The target is the ribonuclease inhibitor from Cruoricaptor ignavus.

Target sequence: MRIDFSNIGDYEDFYSEIAGKQEWAGGFINDLKTFMEEIKKNEHLQLEFINMSVGQLEDFEELLEMLDDLSSELSNFVFTYRLEQFDSE

Starting nanobody, numbered sequentially along the chain: QVQLQESGGGVVGPGGSLRLACAFSGRTSGIILMAWFRQTPGEERDFVAAILGPFDLPSYGDFVEGRFTITRDNAKNTVNLQMNFLKPEDTADYYCAAVYLEDDGEPTIYWGQGTQVTVSS

The two are predicted to dock like this:
């Protein structure tokens, strides 16, 4: 599953973006706890964030920490991220 | 301000390995991430790797292709780049960078002076 952060400005936008992915089993995901529980229900999930800005790394720090923790705890969950074109400004 | 000192550059044959280190000191509060860039003469700096400061979450440029590993040693305030399977095209000046996020949301980048890596064919 790949999430494009180009148009994500806050958690509401993030939850709207993941709601468009057909891999979630019909739960309402509108907070991090619910999202964590949906990840734990999946037998095999690879999650990649793309086009993340430096500002988004701070704005979504809680999400990133949760996903990193889950990646360490769950053998069937992989999380990676890619920064947007990170040039010398 | 933050002070950055790179080390570990040198000359190596194709397929060889080098380990770069960046010691950071001074004003280190507020660093969002530490990064490595590289530059060849006449070109812009290319992103190599970054590590997110609070919990050491790495990201890599596409050309790395699993050959490099960025790590952070919090006890020594160093960021390291282990480079394996080096190719002649990896020849460049490698720069350490510390990235801050200002109150207005603009990133500010502090650059080291660089360390030369040469992979001779």
């Amino acid at each position: 599953m790949r999430i494009d952060f180009s148009n994500i400005g806050d958690y509401e936008d993030f939850y709207s973006e993941i709601a468009g992915k057909q891999e979630w089993a019909g739960g309402f995901i509108n907070d991090l706890k619910t999202f964590m529980e949906e990840i734990k229900k999946n037998e095999h999930l690879q999650l990649e964030f793309i086009n993340m800005s430096v500002g988004q790394l701070e704005d979504f720090e809680e999400l990133l920490e949760m996903l990193d923790d889950l990646s360490s705890e769950l053998s069937n969950f992989v999380f990676t991220y890619r920064l947007e074109q990170f040039d010398s400004e | 301000q933050v002070q950055l000192q790179e080390s570990g550059g040198g000359v190596v044959g194709p397929g060889g390995s080098l380990r770069l280190a960046c010691a950071f000191s001074g004003r280190t509060s507020g660093i969002i991430l530490m990064a490595w860039f590289r530059q060849t003469p006449g070109e812009e700096r290319d992103f190599v790797a970054a590590i997110l400061g609070p919990f050491d979450l790495p990201s890599y440029g596409d050309f790395v292709e699993g050959r490099f590993t960025i790590t952070r040693d919090n006890a020594k305030n160093t960021v390291n780049l282990q480079m394996n399977f080096l190719k002649p095209e990896d020849t460049a000046d490698y720069y350490c960078a510390a990235v801050y996020l200002e109150d207005d949301g603009e990133p500010t980048i502090y650059w080291g002076q660089g360390t030369q890596v040469t992979v001779s064919s």

Every structure and outcome here is a computed prediction, with nothing measured at the bench.

## Round 1: L57H

The binder's L57, in CDR2, rests against target D68 and Y81, and its backbone hydrogen-bonds to Y81. With histidine there, predicted binding is essentially unchanged, so the starting design remains the incumbent.

H57 keeps those contacts, touches target F79, and adds hydrogen bonds to D68 and the F79 backbone. Binder L52 also gains contacts with target L64 and Y81. The new bonds may only repay the cost of taking a polar ring out of water.

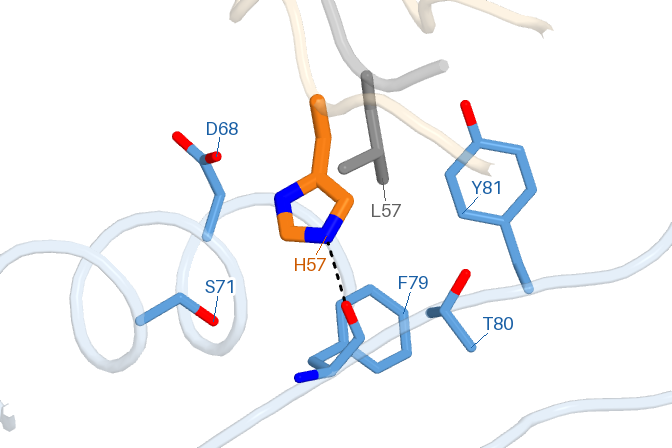
L57H with target D68, S71, F79, T80 and Y81; in close-ups the old side chain is gray, the new one orange and the target's residues blue. These views use one predicted model apiece and draw its polar contacts as dashes; the text follows the consensus of the predictions, so the two can differ.

## Round 2: A50S+F55G+L101A+P107L

Binder F55 lies across the target's helical residues E61, L64, E65 and D68, while A50 only grazes target Y81 and L83. In CDR3, L101 meets target G55 and E58, and P107 meets V54. Together the changes are predicted to weaken binding sharply and are discarded.

The variant has no reliable placement on the target. Stripping nonpolar surface from F55 and L101 is a plausible cause, though no single change can be blamed.

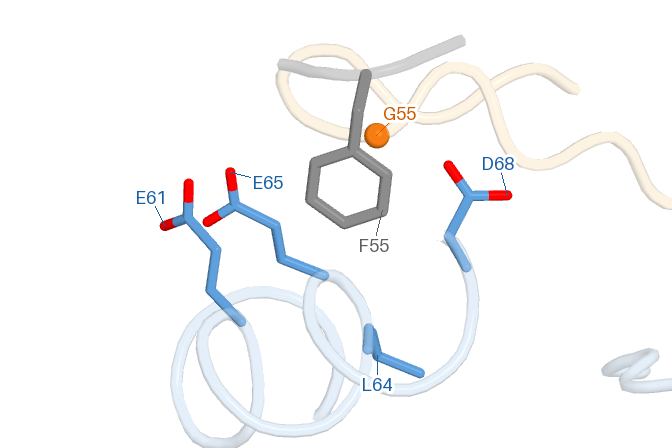
F55G, overlaid on the earlier design's pose, with target E61, L64, E65 and D68.

## Round 3: L33F+A35S+F55H+L101I

The binder's helix-facing F55 and L101 change again, along with L33, which contacts target F86, and A35, which just brushes it. Predicted binding is much weaker, and the incumbent stays.

No trustworthy complex emerges. Histidine may cover the helix less well than phenylalanine, or a ring at binder position 33 may crowd its neighbors.

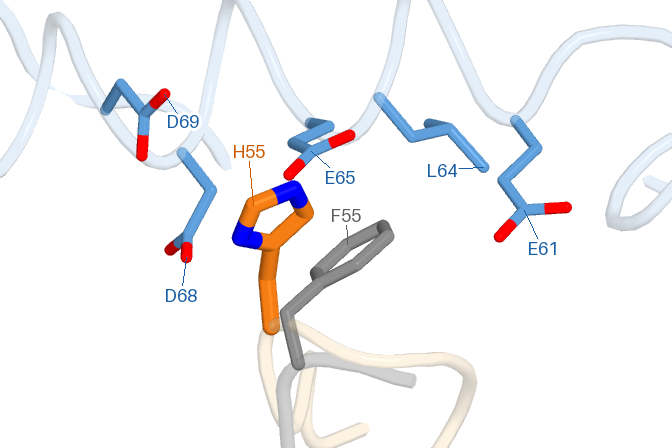
F55H, overlaid on the earlier design's pose, with target E61, L64, E65, D68 and D69.

## Round 4: V99L

V99, in the binder's CDR3, touches both V54 and F86 of the target. Leucine is predicted to weaken binding, so valine is retained.

L99 still reaches V54 but loses F86, despite being larger. Valine branches right beside the backbone and leucine one carbon farther out, which suggests that shape matters more here than added bulk.

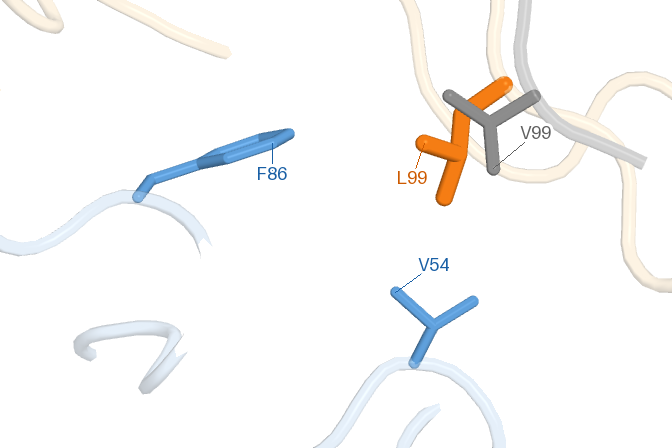
V99L with target V54 and F86.

## Round 5: L57S

Serine replaces the binder leucine that sits against target D68 and Y81. This one change is predicted to weaken binding greatly and is dropped.

The binder can no longer be positioned with confidence. Serine could in principle make the same backbone hydrogen bond, so the likelier loss is side-chain bulk. That fits round 1, where the polar but larger histidine is tolerated.

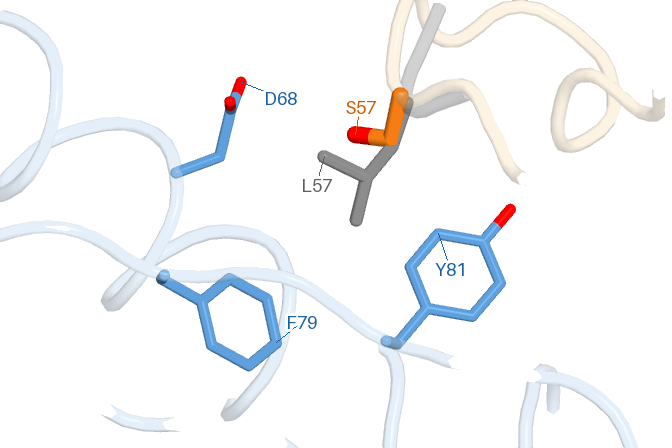
L57S, overlaid on the earlier design's pose, with target D68, F79 and Y81.

## Round 6: D56P

Binder D56 lies between F55 and L57 in CDR2 but has no lasting contact with the target. Proline is predicted to strengthen binding, and this variant becomes the incumbent.

P56 makes no steady contact either, yet binder L52 now meets target Y81, and binder P54 meets E61. Proline restricts the backbone and may hold the loop in a useful shape. Removing a negative charge near an acidic helix could also help.

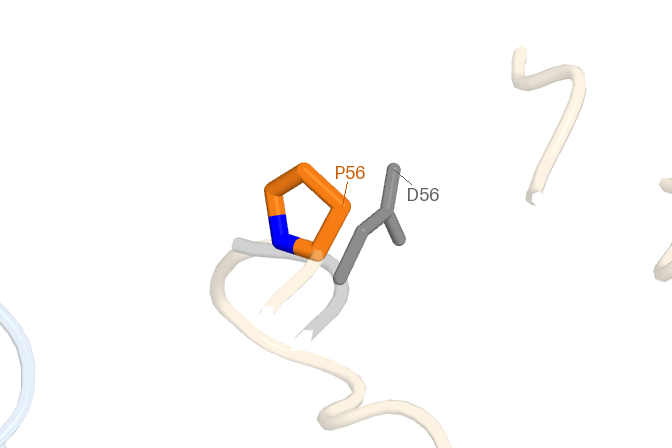
D56P, with no target residue near enough to draw.

## Round 7: F55L

In the new incumbent, binder F55 still spans target E61, L64, E65 and D68. Substituting leucine weakens predicted binding, so F55 stays.

L55 holds on to L64 and E65 but gives up E61 and D68. The broad ring probably covers more of the helix, including the nonpolar stems of its acidic side chains.

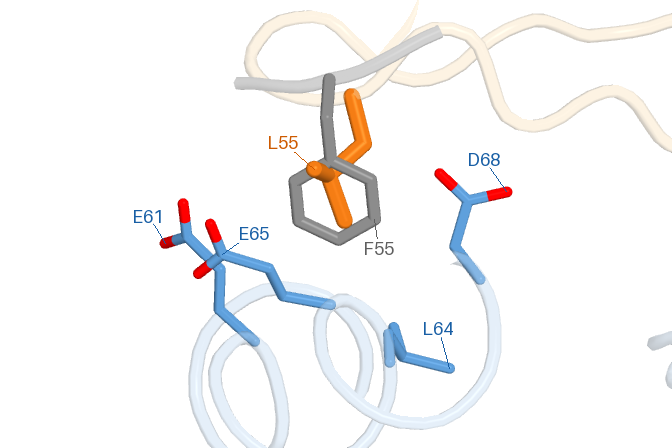
F55L with target E61, L64, E65 and D68.

## Round 8: L57K+P58A+S59R+I109R

Binder L57 now nestles among target L64, D68, F79 and Y81, and S59 touches Y81 and hydrogen-bonds to its backbone. Binder P58 and I109 only skim target Y81 and E89, respectively. The combination is predicted to weaken binding severely and is set aside.

There is no dependable pose to inspect. Positive charges might seem suited to an acidic target, but lysine and arginine probably fit poorly where the incumbent uses nonpolar packing and a short-range hydrogen bond.

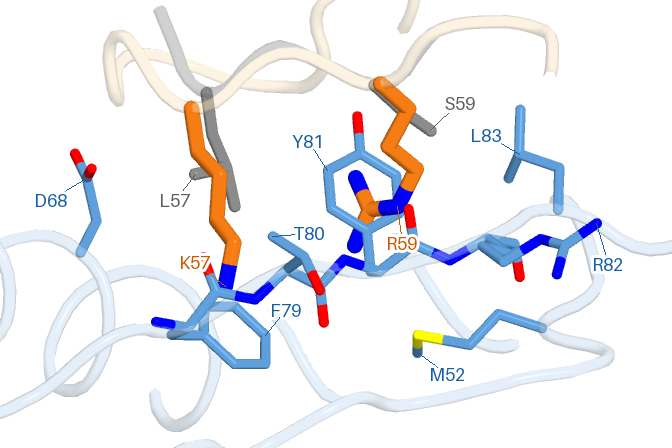
S59R and L57K, overlaid on the earlier design's pose, with target M52, D68, F79, T80, Y81, R82 and L83.

## Round 9: L33F+A50V+F55W+V99Y

In the incumbent, L33 lightly touches the target's L57 and L83, and A50 grazes Y81 and L83. Binder F55 covers the helix, while V99 now contacts only target V54. Predicted binding weakens steeply, leaving the incumbent in place.

The arrangement of the complex becomes uncertain. Every change enlarges a side chain, so crowding is a reasonable guess, but where it occurs cannot be told.

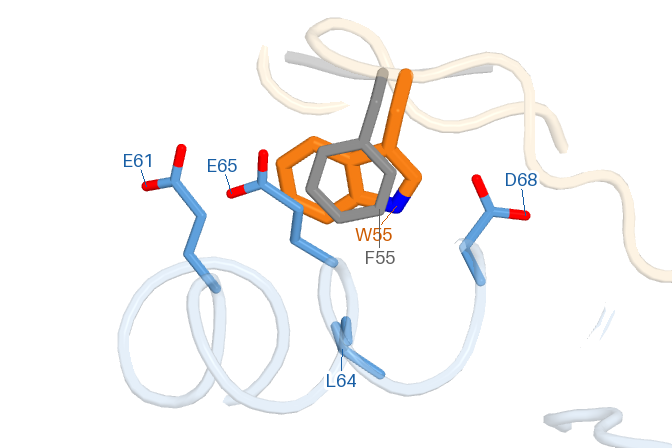
F55W with target E61, L64, E65 and D68.

## Round 10: I32F+F55L+L57H+P58I

I32, in the binder's CDR1, lies against target V54, L57 and E58. Binder F55 and L57 cover the helix and neighboring strand, with P58 at the edge of target Y81. This set is predicted to weaken binding by a wide margin and is not kept.

No credible binding geometry results. F55L is unfavorable alone and L57H neutral in the starting design, so the larger loss may come from I32F, P58I or the changes acting together.

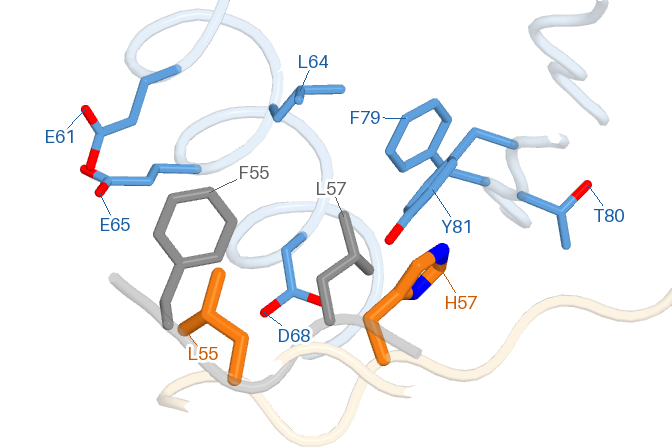
L57H and F55L with target E61, L64, E65, D68, F79, T80 and Y81.

## Round 11: P54K+F55L+V99I+E102D

Binder P54 touches target E61, F55 spans the helix from E61 to D68, and V99 touches target V54. Binder E102 has no steady partner. The changes are predicted to strengthen binding, and all four join D56P in the new incumbent.

K54 forms a salt bridge with target E61. I99, branched beside the backbone like valine, reaches both V54 and F86. L55 again contacts only L64 and E65, and D102 stays free of the target. Elsewhere, binder L33 gains target L57 and P56 gains D68, while L52 loses Y81.

Since F55L alone is unfavorable, its companions probably compensate, perhaps with lysine engaging the E61 that leucine leaves uncovered. Their separate contributions are unknown.

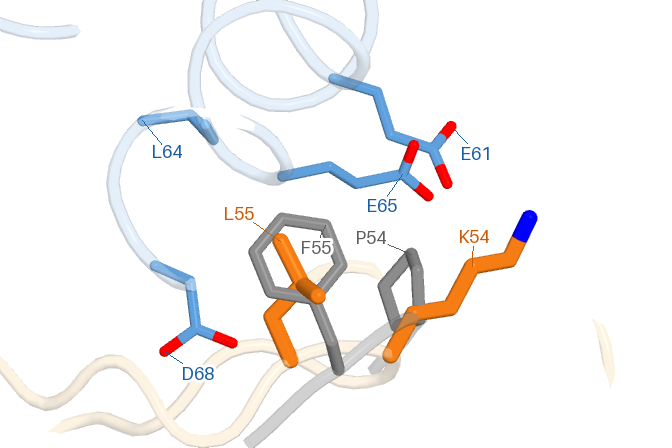
F55L and P54K with target E61, L64, E65 and D68.

## Round 12: D103R

This change reverses the charge of D103, a CDR3 residue with no persistent target contact. Predicted binding stays about level, and the incumbent keeps its aspartate.

R103 finds no partner either. A positive charge seems to offer little without an acidic residue within reach.

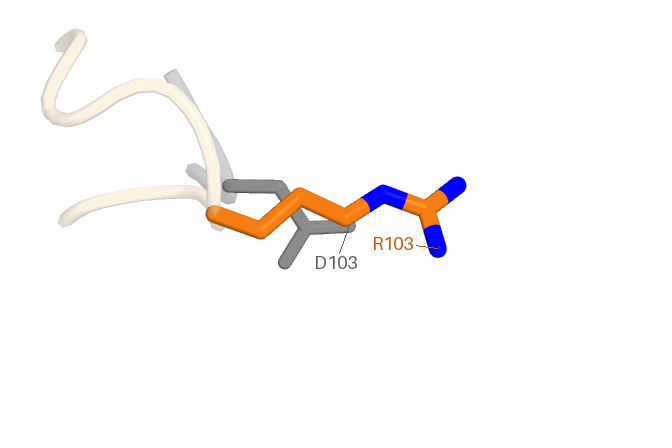
D103R, with no target residue near enough to draw.

## Round 13: L52Y+P56L+L57I+P107A

Binder L52 contacts the target's L57, P56 contacts D68, and P107 contacts V54. The binder's own L57 sits among target L64, D68, F79 and Y81. The prediction is weaker binding, so the incumbent holds.

Y52 reaches target L64 and hydrogen-bonds to E58 and the backbone of target L57. Binder K54 gains a salt bridge to E58, L33 gains V54, and A107 keeps V54. However, L56 loses target D68, I57 loses F79, and binder I32, F47 and L101 lose target L57, L83 and E58, respectively. The new polar bonds apparently fail to offset lost packing and, perhaps, the loss of proline's rigidity.

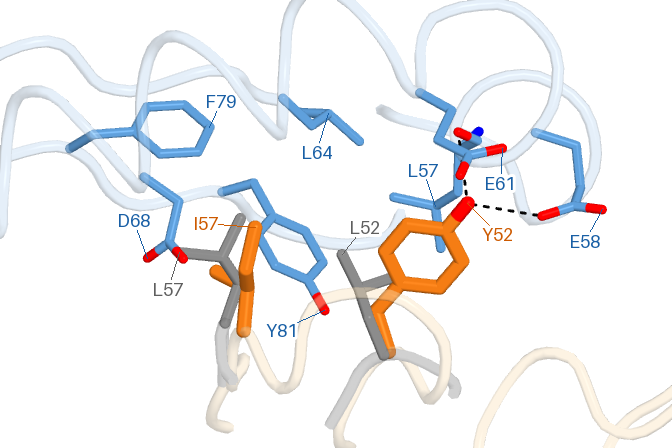
L57I and L52Y with target L57, E58, E61, L64, D68, F79 and Y81.

## Round 14: L52I+L55V+S59A+L101A

Binder L52 touches target L57, L55 touches L64 and E65, and S59 hydrogen-bonds to the Y81 backbone. Binder L101 covers target V54, G55 and E58. These changes are predicted to weaken binding, and none is carried forward.

I52 adds target Y81, V55 trades L64 for D68, and P107 gains Q85. A59 still touches Y81 but lacks the hydroxyl for the hydrogen bond, A101 scarcely reaches the target, and binder F47 loses L83. The two alanines are plausible causes, though neither is tested alone.

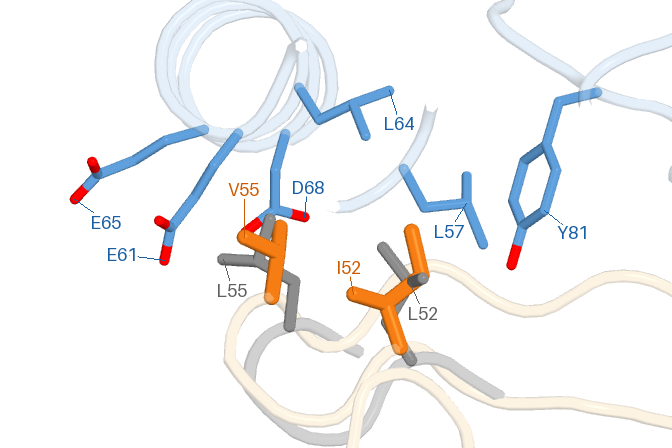
L55V and L52I with target L57, E61, L64, E65, D68 and Y81.

## Round 15: S29D+G53N+Y100F+D103E

These binder residues are spread over all three CDRs, and none is in steady contact with the target. The changes make no appreciable difference to predicted binding, so the incumbent stands.

The replacements also stay clear of the target, which probably explains the tolerance. A residue can belong to a CDR without belonging to the interface.

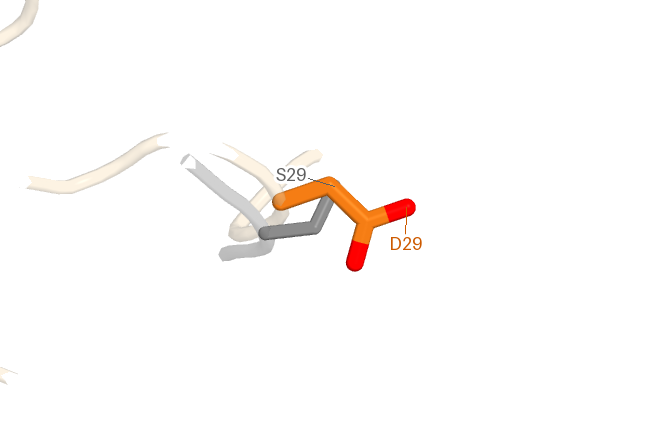
S29D, with no target residue near enough to draw.

## Round 16: L55A

Binder L55 leans on target L64 and E65. Trimming it to alanine is predicted to weaken binding, and leucine stays.

A55 loses both contacts and only brushes target D68, although binder L52 regains Y81. As in round 7, a smaller side chain probably leaves more of the helix uncovered.

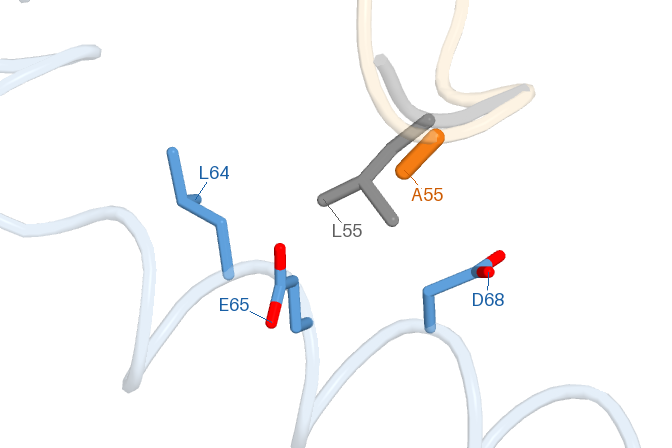
L55A with target L64, E65 and D68.

## The final design and what the target wants

The best design is the incumbent from round 11, which carries P54K+F55L+D56P+V99I+E102D. It is predicted to bind much more strongly than the starting nanobody, and its interface is modelled with confidence.

Final sequence: QVQLQESGGGVVGPGGSLRLACAFSGRTSGIILMAWFRQTPGEERDFVAAILGKLPLPSYGDFVEGRFTITRDNAKNTVNLQMNFLKPEDTADYYCAAIYLDDDGEPTIYWGQGTQVTVSS

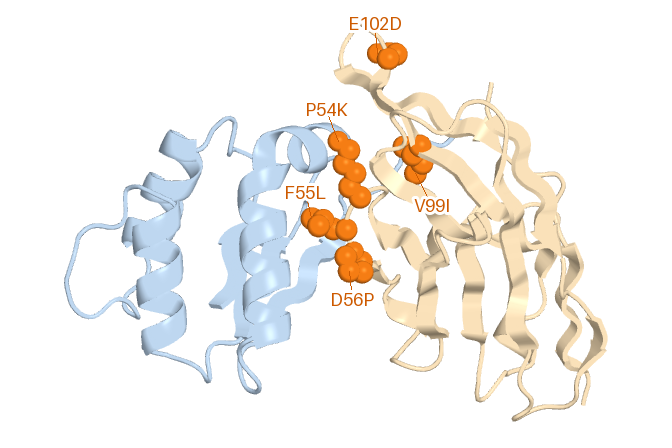
The final complex, with the target pale blue, the binder pale orange and the side chains that differ from the start as orange spheres.

The predictions favor a CDR2 that fits closely against the target's acidic helix and the strand around Y81. Binder position 57 needs bulk: leucine serves, histidine matches it in the starting design, and serine is very costly. Position 55 favors a sizeable hydrophobic residue, with single changes placing phenylalanine above leucine and leucine above alanine. Proline at 56 is the only change shown to help by itself. Lysine at 54, paired with target E61, and serine at 59, bonded to the Y81 backbone, look useful, but the evidence comes from combined changes.

Around target V54 and F86, the favored design uses nonpolar side chains: binder I32, L101 and P107, framework F37 and F47, and valine or isoleucine rather than leucine at 99. It also keeps the salt bridge from binder D62 to target R82.

The predictions argue against shrinking the main hydrophobic contacts, enlarging several interface residues at once, or placing long charged side chains at 57 and 59 together. Extra hydrogen bonds do not by themselves strengthen predicted binding, and neither does the added positive charge at 103, which has no partner on the target.